# Mutations in a minibinder designed against holo-[acyl-carrier-protein] synthase

The target was holo-[acyl-carrier-protein] synthase from Gammaproteobacteria.

Target sequence: MIHGIGTDIVDIRRIQSAVDQFGDRFPARILGQNELTQYGLLSNSGKARFLAKRFSLKEAAAKALGTGFRNGVILKNFNLSHDELGKPLLRLSGKAREIAQANGVNESHVSLSDEKNYTVAYVIMTT

Starting binder sequence: MGFSPRILRLVVELVAEEMPGRSDRDIAREMYRRFKHDFAAPGQREALRAYRREFNAEAADALLEALQ

Co-folded model of the target and the binder:
Amino acid sequence: MIHGIGTDIVDIRRIQSAVDQFGDRFPARILGQNELTQYGLLSNSGKARFLAKRFSLKEAAAKALGTGFRNGVILKNFNLSHDELGKPLLRLSGKAREIAQANGVNESHVSLSDEKNYTVAYVIMTT
Amino acid sequence: MGFSPRILRLVVELVAEEMPGRSDRDIAREMYRRFKHDFAAPGQREALRAYRREFNAEAADALLEALQ
């Protein structure tokens, strides 16, 4: 059964502008520790795209969960990984995981796409 | 193009951290000074109203006033 669906689209240039303005304070609001390590290894243009993908995914995930970023749910509760074949996987932690478990959500399905200036994420959570 | 409500939330918080003890009006003035071009983009009043509903009414009201 579908618990929820979420989508979000982000202009990468907006993310680049925020990184330019605030330096590392901006990604630190979005990324968890493992993601920050990956982020630090990227070129500047790679950084903006990486951050935009993570932001759009985490926004879409919070919509799919049904909470948004309320009741203790934060951006860092959502983490993107990939399987052996490169398929994107979403892992929940903290309050987001607790809420998902309480609602019987046992799988999350994610897809990301981007163009030169935009990234979009889709998340479906199933019971 | 301008701010989405979700990015606006993060940016307002970051600017506010730079200005401890300052009013919502002072923070809004600084936001407008730094990001004048973004606030001039089409649809920014609607984005601010969405931000107001979802995140922070007082900060949003100060920003809407500064757009005048």

All structures and changes in binding described here were computed, and none was checked by experiment.

## 1. Variant L14→I

Predicted binding was much weaker with L14→I in the binder's first helix. Isoleucine still lay against target F22, R25, F26 and R29, but lacked leucine's backbone hydrogen bond to R25. Binder F3 and D38 also lost contact with target R14. The β-branched side chain may have fitted this site poorly.

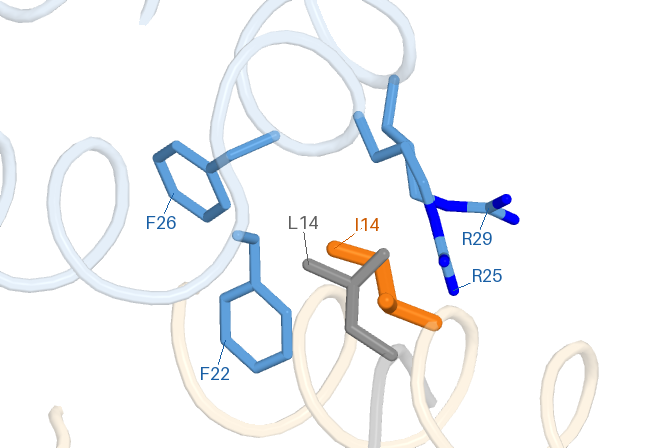
L14→I beside target F22, R25, F26 and R29, with the old side chain gray, the new one orange and target residues blue. Dashes in these pictures mark polar contacts in a single prediction; the text follows the consensus of the predictions, so the two can differ.

## 2. Variant E17→D/D38→Y

Computed binding fell sharply with E17→D/D38→Y. Binder E17 had formed salt bridges with target R25 and R29, whereas the shorter aspartate reached only R29. In the second helix, tyrosine gave up the salt bridge from binder D38 to target R14 and only grazed target S17 and Q21. Either loss of charge pairing could have contributed.

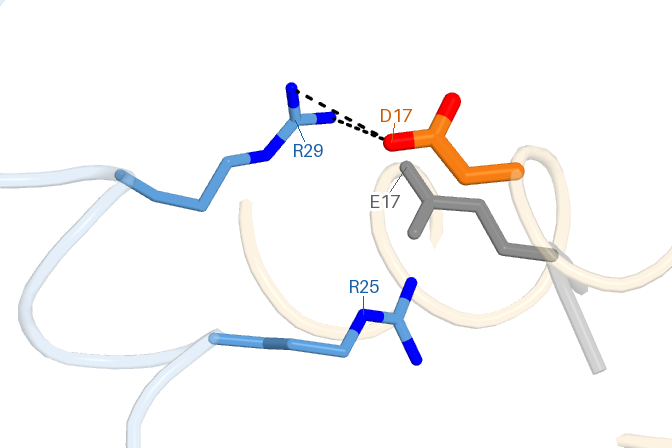
E17→D with target R25 and R29.

## 3. Variant G2→W/L14→W

The pair G2→W/L14→W was predicted to be strongly deleterious. Binder G2 had been marginal to the interface, near target R14, while binder L14 had sat among target F22, R25, F26 and R29. The variant could not be placed reliably, so crowding by tryptophan at position 14 remained only a possibility.

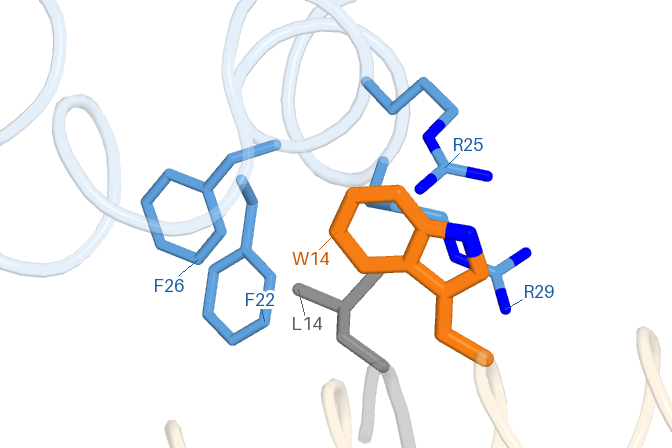
L14→W with target F22, R25, F26 and R29.

## 4. Variant E18→Y

With E18→Y, predicted binding was far weaker. Tyrosine rested against target F22 and R25 in place of the salt bridge to R25, and binder L14 lost its backbone hydrogen bond to that arginine. Binder R9 gained contact with target F69, but the added packing apparently did not replace the polar interactions.

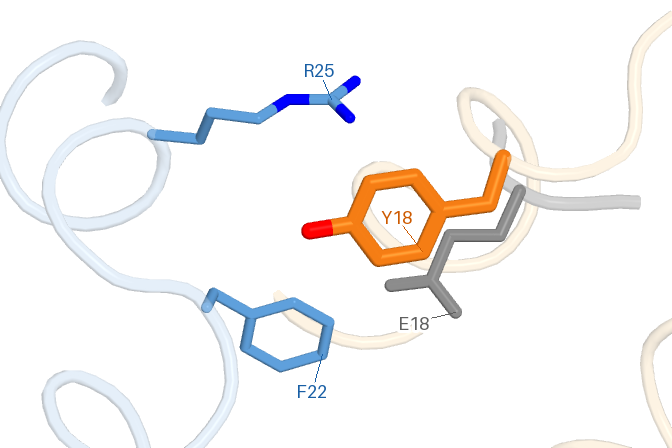
E18→Y with target F22 and R25.

## 5. Variant E13→P/E18→F

E13→P/E18→F was predicted to be very harmful. The binder's salt bridges from E13 to target R29 and from E18 to target R25 gave way to simple packing, with phenylalanine also touching target F22. The links from binder R6 to target E59 and from the binder L14 backbone to target R25 disappeared too. Proline may additionally have strained the helix, though its effect was not isolated.

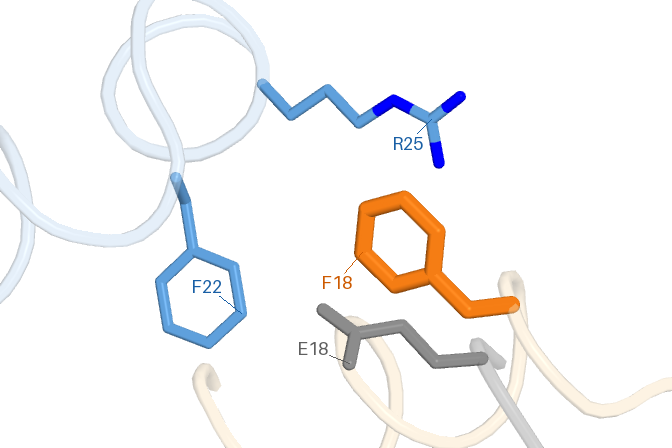
E18→F with target F22 and R25.

## 6. Variant M1→S

Computed binding went up with M1→S. Methionine had only brushed target D11 and R14, whereas serine formed backbone hydrogen bonds to both and to target Y118. Binder F35 and D38 gained contacts with target S17, and D38 settled against target R14 as binder I7 left it. A small first residue probably let the chain end approach more closely. This variant became the parent sequence.

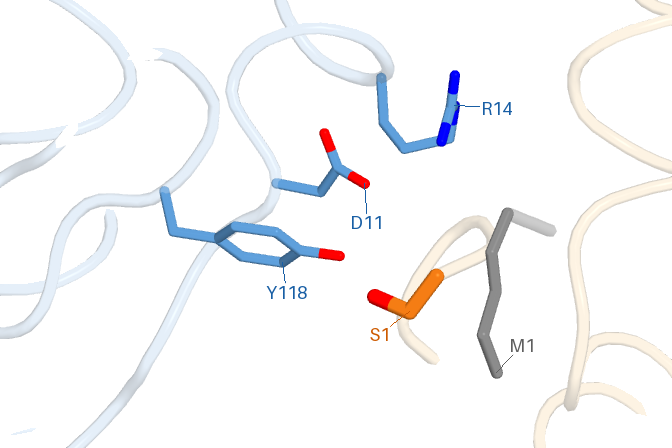
M1→S with target D11, R14 and Y118.

## 7. Variant F35→W

F35→W made predicted binding much weaker. In the second helix, phenylalanine had touched target S17, Q21 and F22, and tryptophan retained only Q21 and F22. The hydrogen bonds of binder S1 were also lost, suggesting that the larger ring shifted the binder.

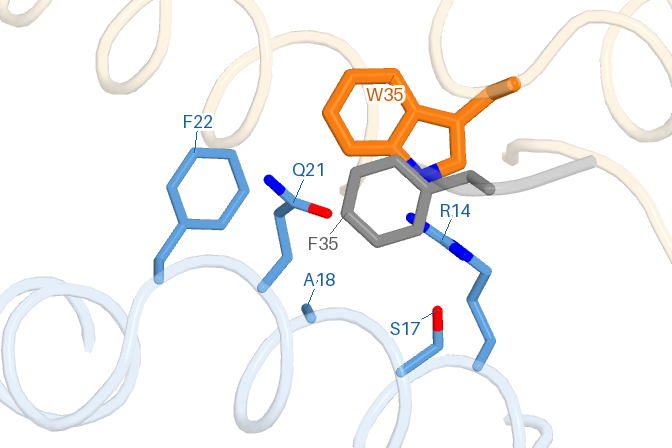
F35→W with target R14, S17, A18, Q21 and F22.

## 8. Variant I7→R/E17→D

Computed binding dropped steeply for I7→R/E17→D. In the parent sequence, I7 had contacted the hydrophobic target residues I15 and F55, and E17 had paired with target R25 and R29. No dependable model of the complex emerged. A charge in the nonpolar site and a shortened acid were both plausible causes.

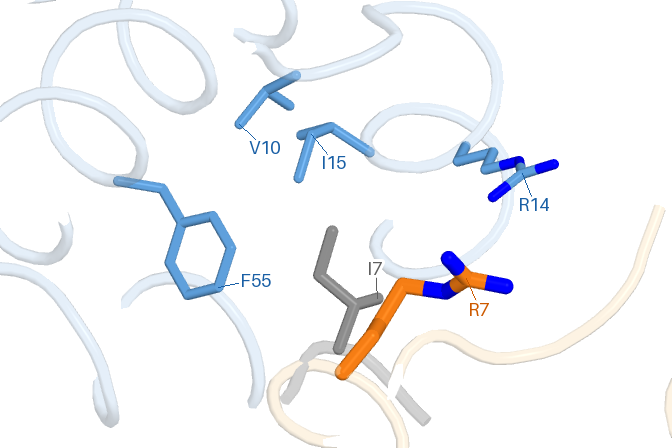
I7→R with target V10, R14, I15 and F55.

## 9. Variant L14→F

L14→F was predicted to be highly deleterious. Phenylalanine preserved leucine's contacts with target F22, R25, F26 and R29, including the backbone hydrogen bond, so local contacts did not explain the result. Elsewhere, binder L10 reached target L75, but binder S1 lost target D11 and Y118, and binder F35 lost target S17. The different shape may have altered how the whole binder sat.

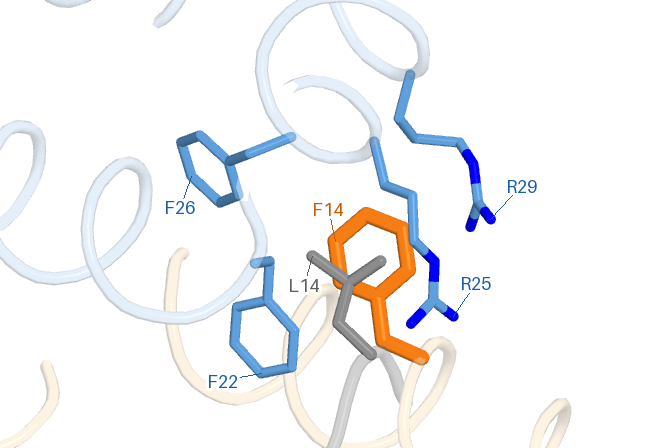
L14→F with target F22, R25, F26 and R29.

## 10. Variant E13→Y

Predicted binding weakened greatly with E13→Y. Tyrosine lay along target R29 and hydrogen-bonded to it, but the original salt bridge was gone, as was the one from binder E17 to R29. Binder S1 and F35 also lost target Y118 and S17, respectively. A neutral hydrogen bond seemed a poor substitute for an acid here.

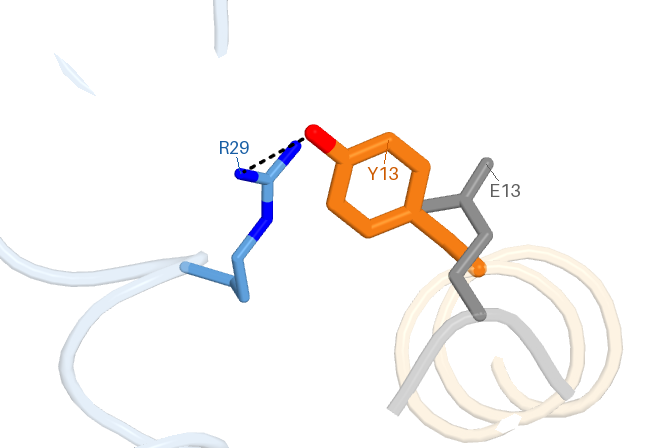
E13→Y with target R29.

## 11. Variant R6→K

Although conservative, R6→K was predicted to be very harmful. Arginine had formed a salt bridge with target E59, whereas lysine paired with target D8 while touching target F55 and E59. Binder I7 regained target R14, but binder S1 lost its hydrogen bonds, which may have mattered more than the change of acidic partner.

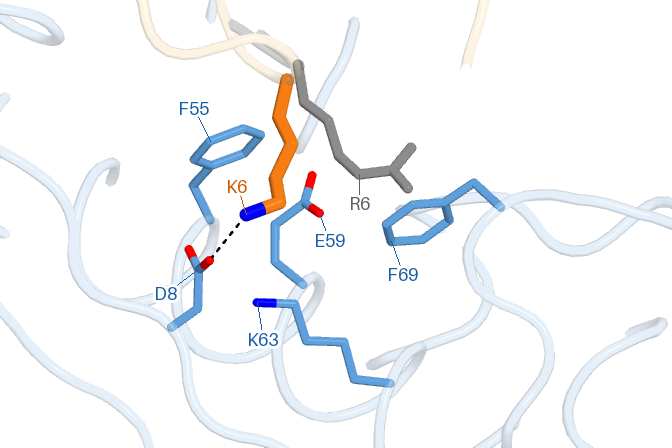
R6→K with target D8, F55, E59, K63 and F69.

## 12. Variant I7→T

I7→T was predicted to be roughly neutral. Isoleucine had rested against target I15 and F55, while the smaller threonine only skimmed these and target F26. Close packing at this position therefore appeared dispensable. The parent sequence was kept.

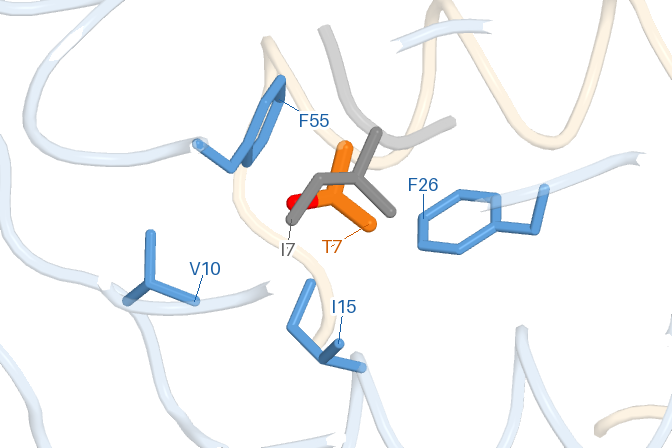
I7→T with target V10, I15, F26 and F55.

## 13. Variant V15→T/D38→G

Computed binding went down with V15→T/D38→G. Threonine loosened valine's contact with target F22, and glycine removed aspartate's salt bridge to target R14 and hydrogen bond to target S17. Binder E18 gained contact with target F22, but binder L14 lost its backbone hydrogen bond to target R25. Either mutation could have been responsible.

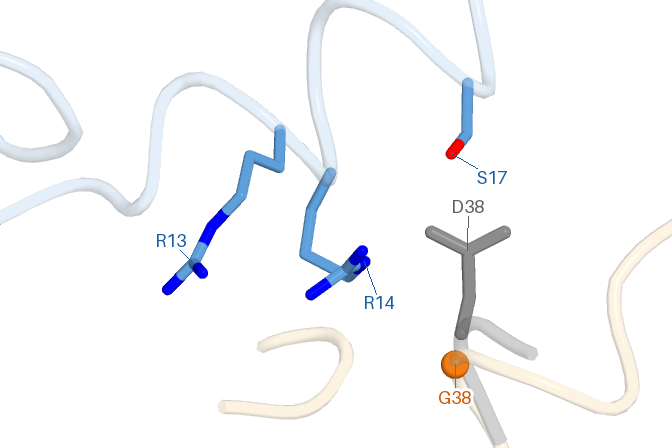
D38→G with target R13, R14 and S17.

## 14. Variant L10→N

L10→N left predicted binding far weaker. Leucine had nestled against target F26 and I30, whereas asparagine contacted and hydrogen-bonded to target R29. Binder S1 lost target D11 and Y118, and binder F35 lost target S17. The polar amide was probably unsuited to the hydrophobic patch.

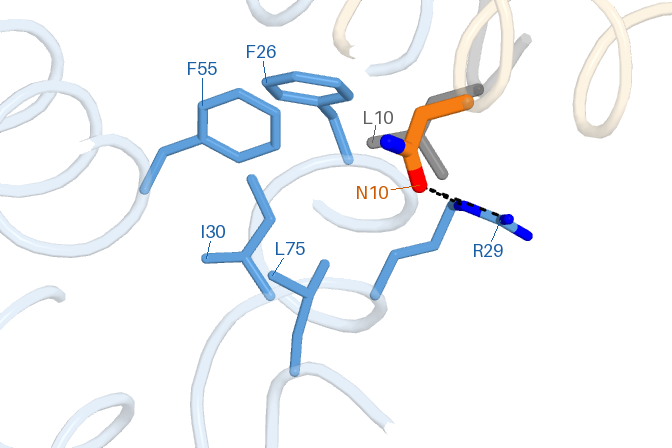
L10→N with target F26, R29, I30, F55 and L75.

## 15. Variant F3→Q

A large fall in computed binding followed F3→Q in the binder's N-terminal loop. Glutamine kept phenylalanine's contact with target R14 and added a hydrogen bond to the backbone of target D11. Binder S4 gained target F55 and E59, and binder R6 gained target F69, but the hydrogen bonds of binder S1 vanished. The loop appeared to have rearranged unfavorably.

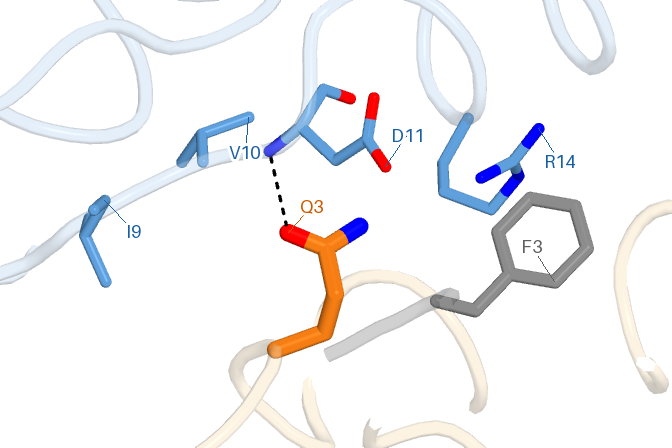
F3→Q with target I9, V10, D11 and R14, shown with the old binder superimposed on the new pose.

## 16. Variant R6→M/V11→L

R6→M/V11→L was predicted to be beneficial. Methionine exchanged the salt bridge to target E59 for hydrophobic contacts with target F55, F69 and L75. Leucine kept valine's contact with target F22 and extended to target F26. Binder I7, L10 and F35 also gained target F26, R29 and A18, respectively. Broader nonpolar packing probably accounted for the gain, although neither mutation was tested alone. Both were retained.

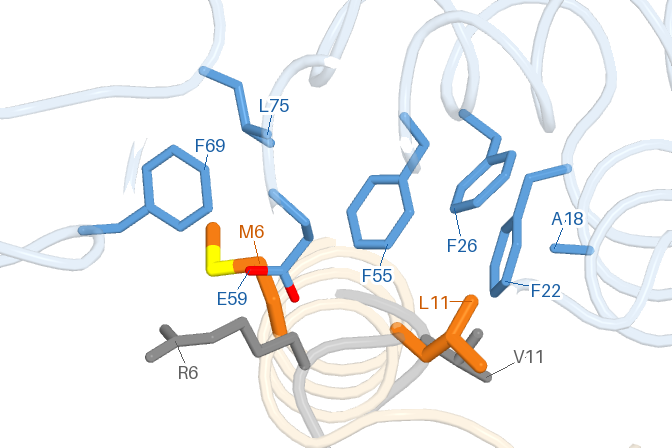
R6→M/V11→L with target A18, F22, F26, F55, E59, F69 and L75.

## Final design and target preferences

The best design carried M1→S/R6→M/V11→L. Its interface was modelled with confidence, and its predicted binding was much stronger than that of the starting binder.

Final binder sequence: SGFSPMILRLLVELVAEEMPGRSDRDIAREMYRRFKHDFAAPGQREALRAYRREFNAEAADALLEALQ

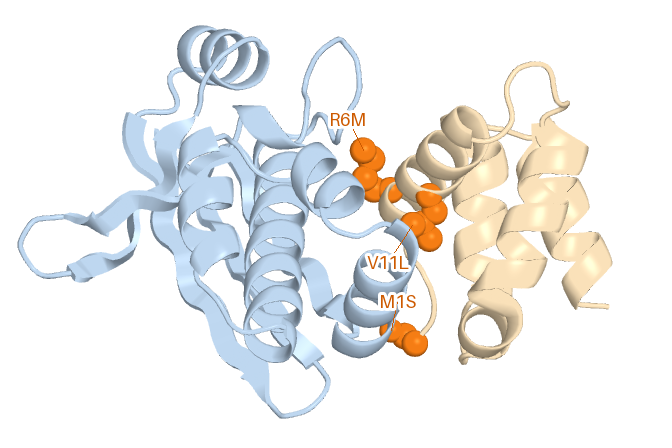
The final complex, with the target pale blue, the binder pale orange and side chains that differ from the start as orange spheres.

The predictions favored a hydrophobic helix face against target F22, F26, I30, F55, F69 and L75. Leucine was preferred at binder positions 10 and 14, and methionine at 6 was favored together with leucine at 11. Position 7 tolerated threonine. In the second helix, binder F35 suited the surface around target Q21 and F22.

Around this core, the predictions favored acids facing the target's arginines: binder E13, E17 and E18 for target R25 and R29, and binder D38 for target R14. The evidence for E17 and D38 came only from paired mutations. At the binder's N-terminus, the models preferred phenylalanine at position 3 and serine at position 1, whose backbone bonded to target D11, R14 and Y118.

The predictions argued against replacing those acids with aromatic residues, changing the shape of binder L14, enlarging binder F35, or placing a polar amide at position 10 or lysine at position 6. Many unfavorable variants also disturbed the bonds of binder S1, so a new local contact was best judged alongside what was lost elsewhere.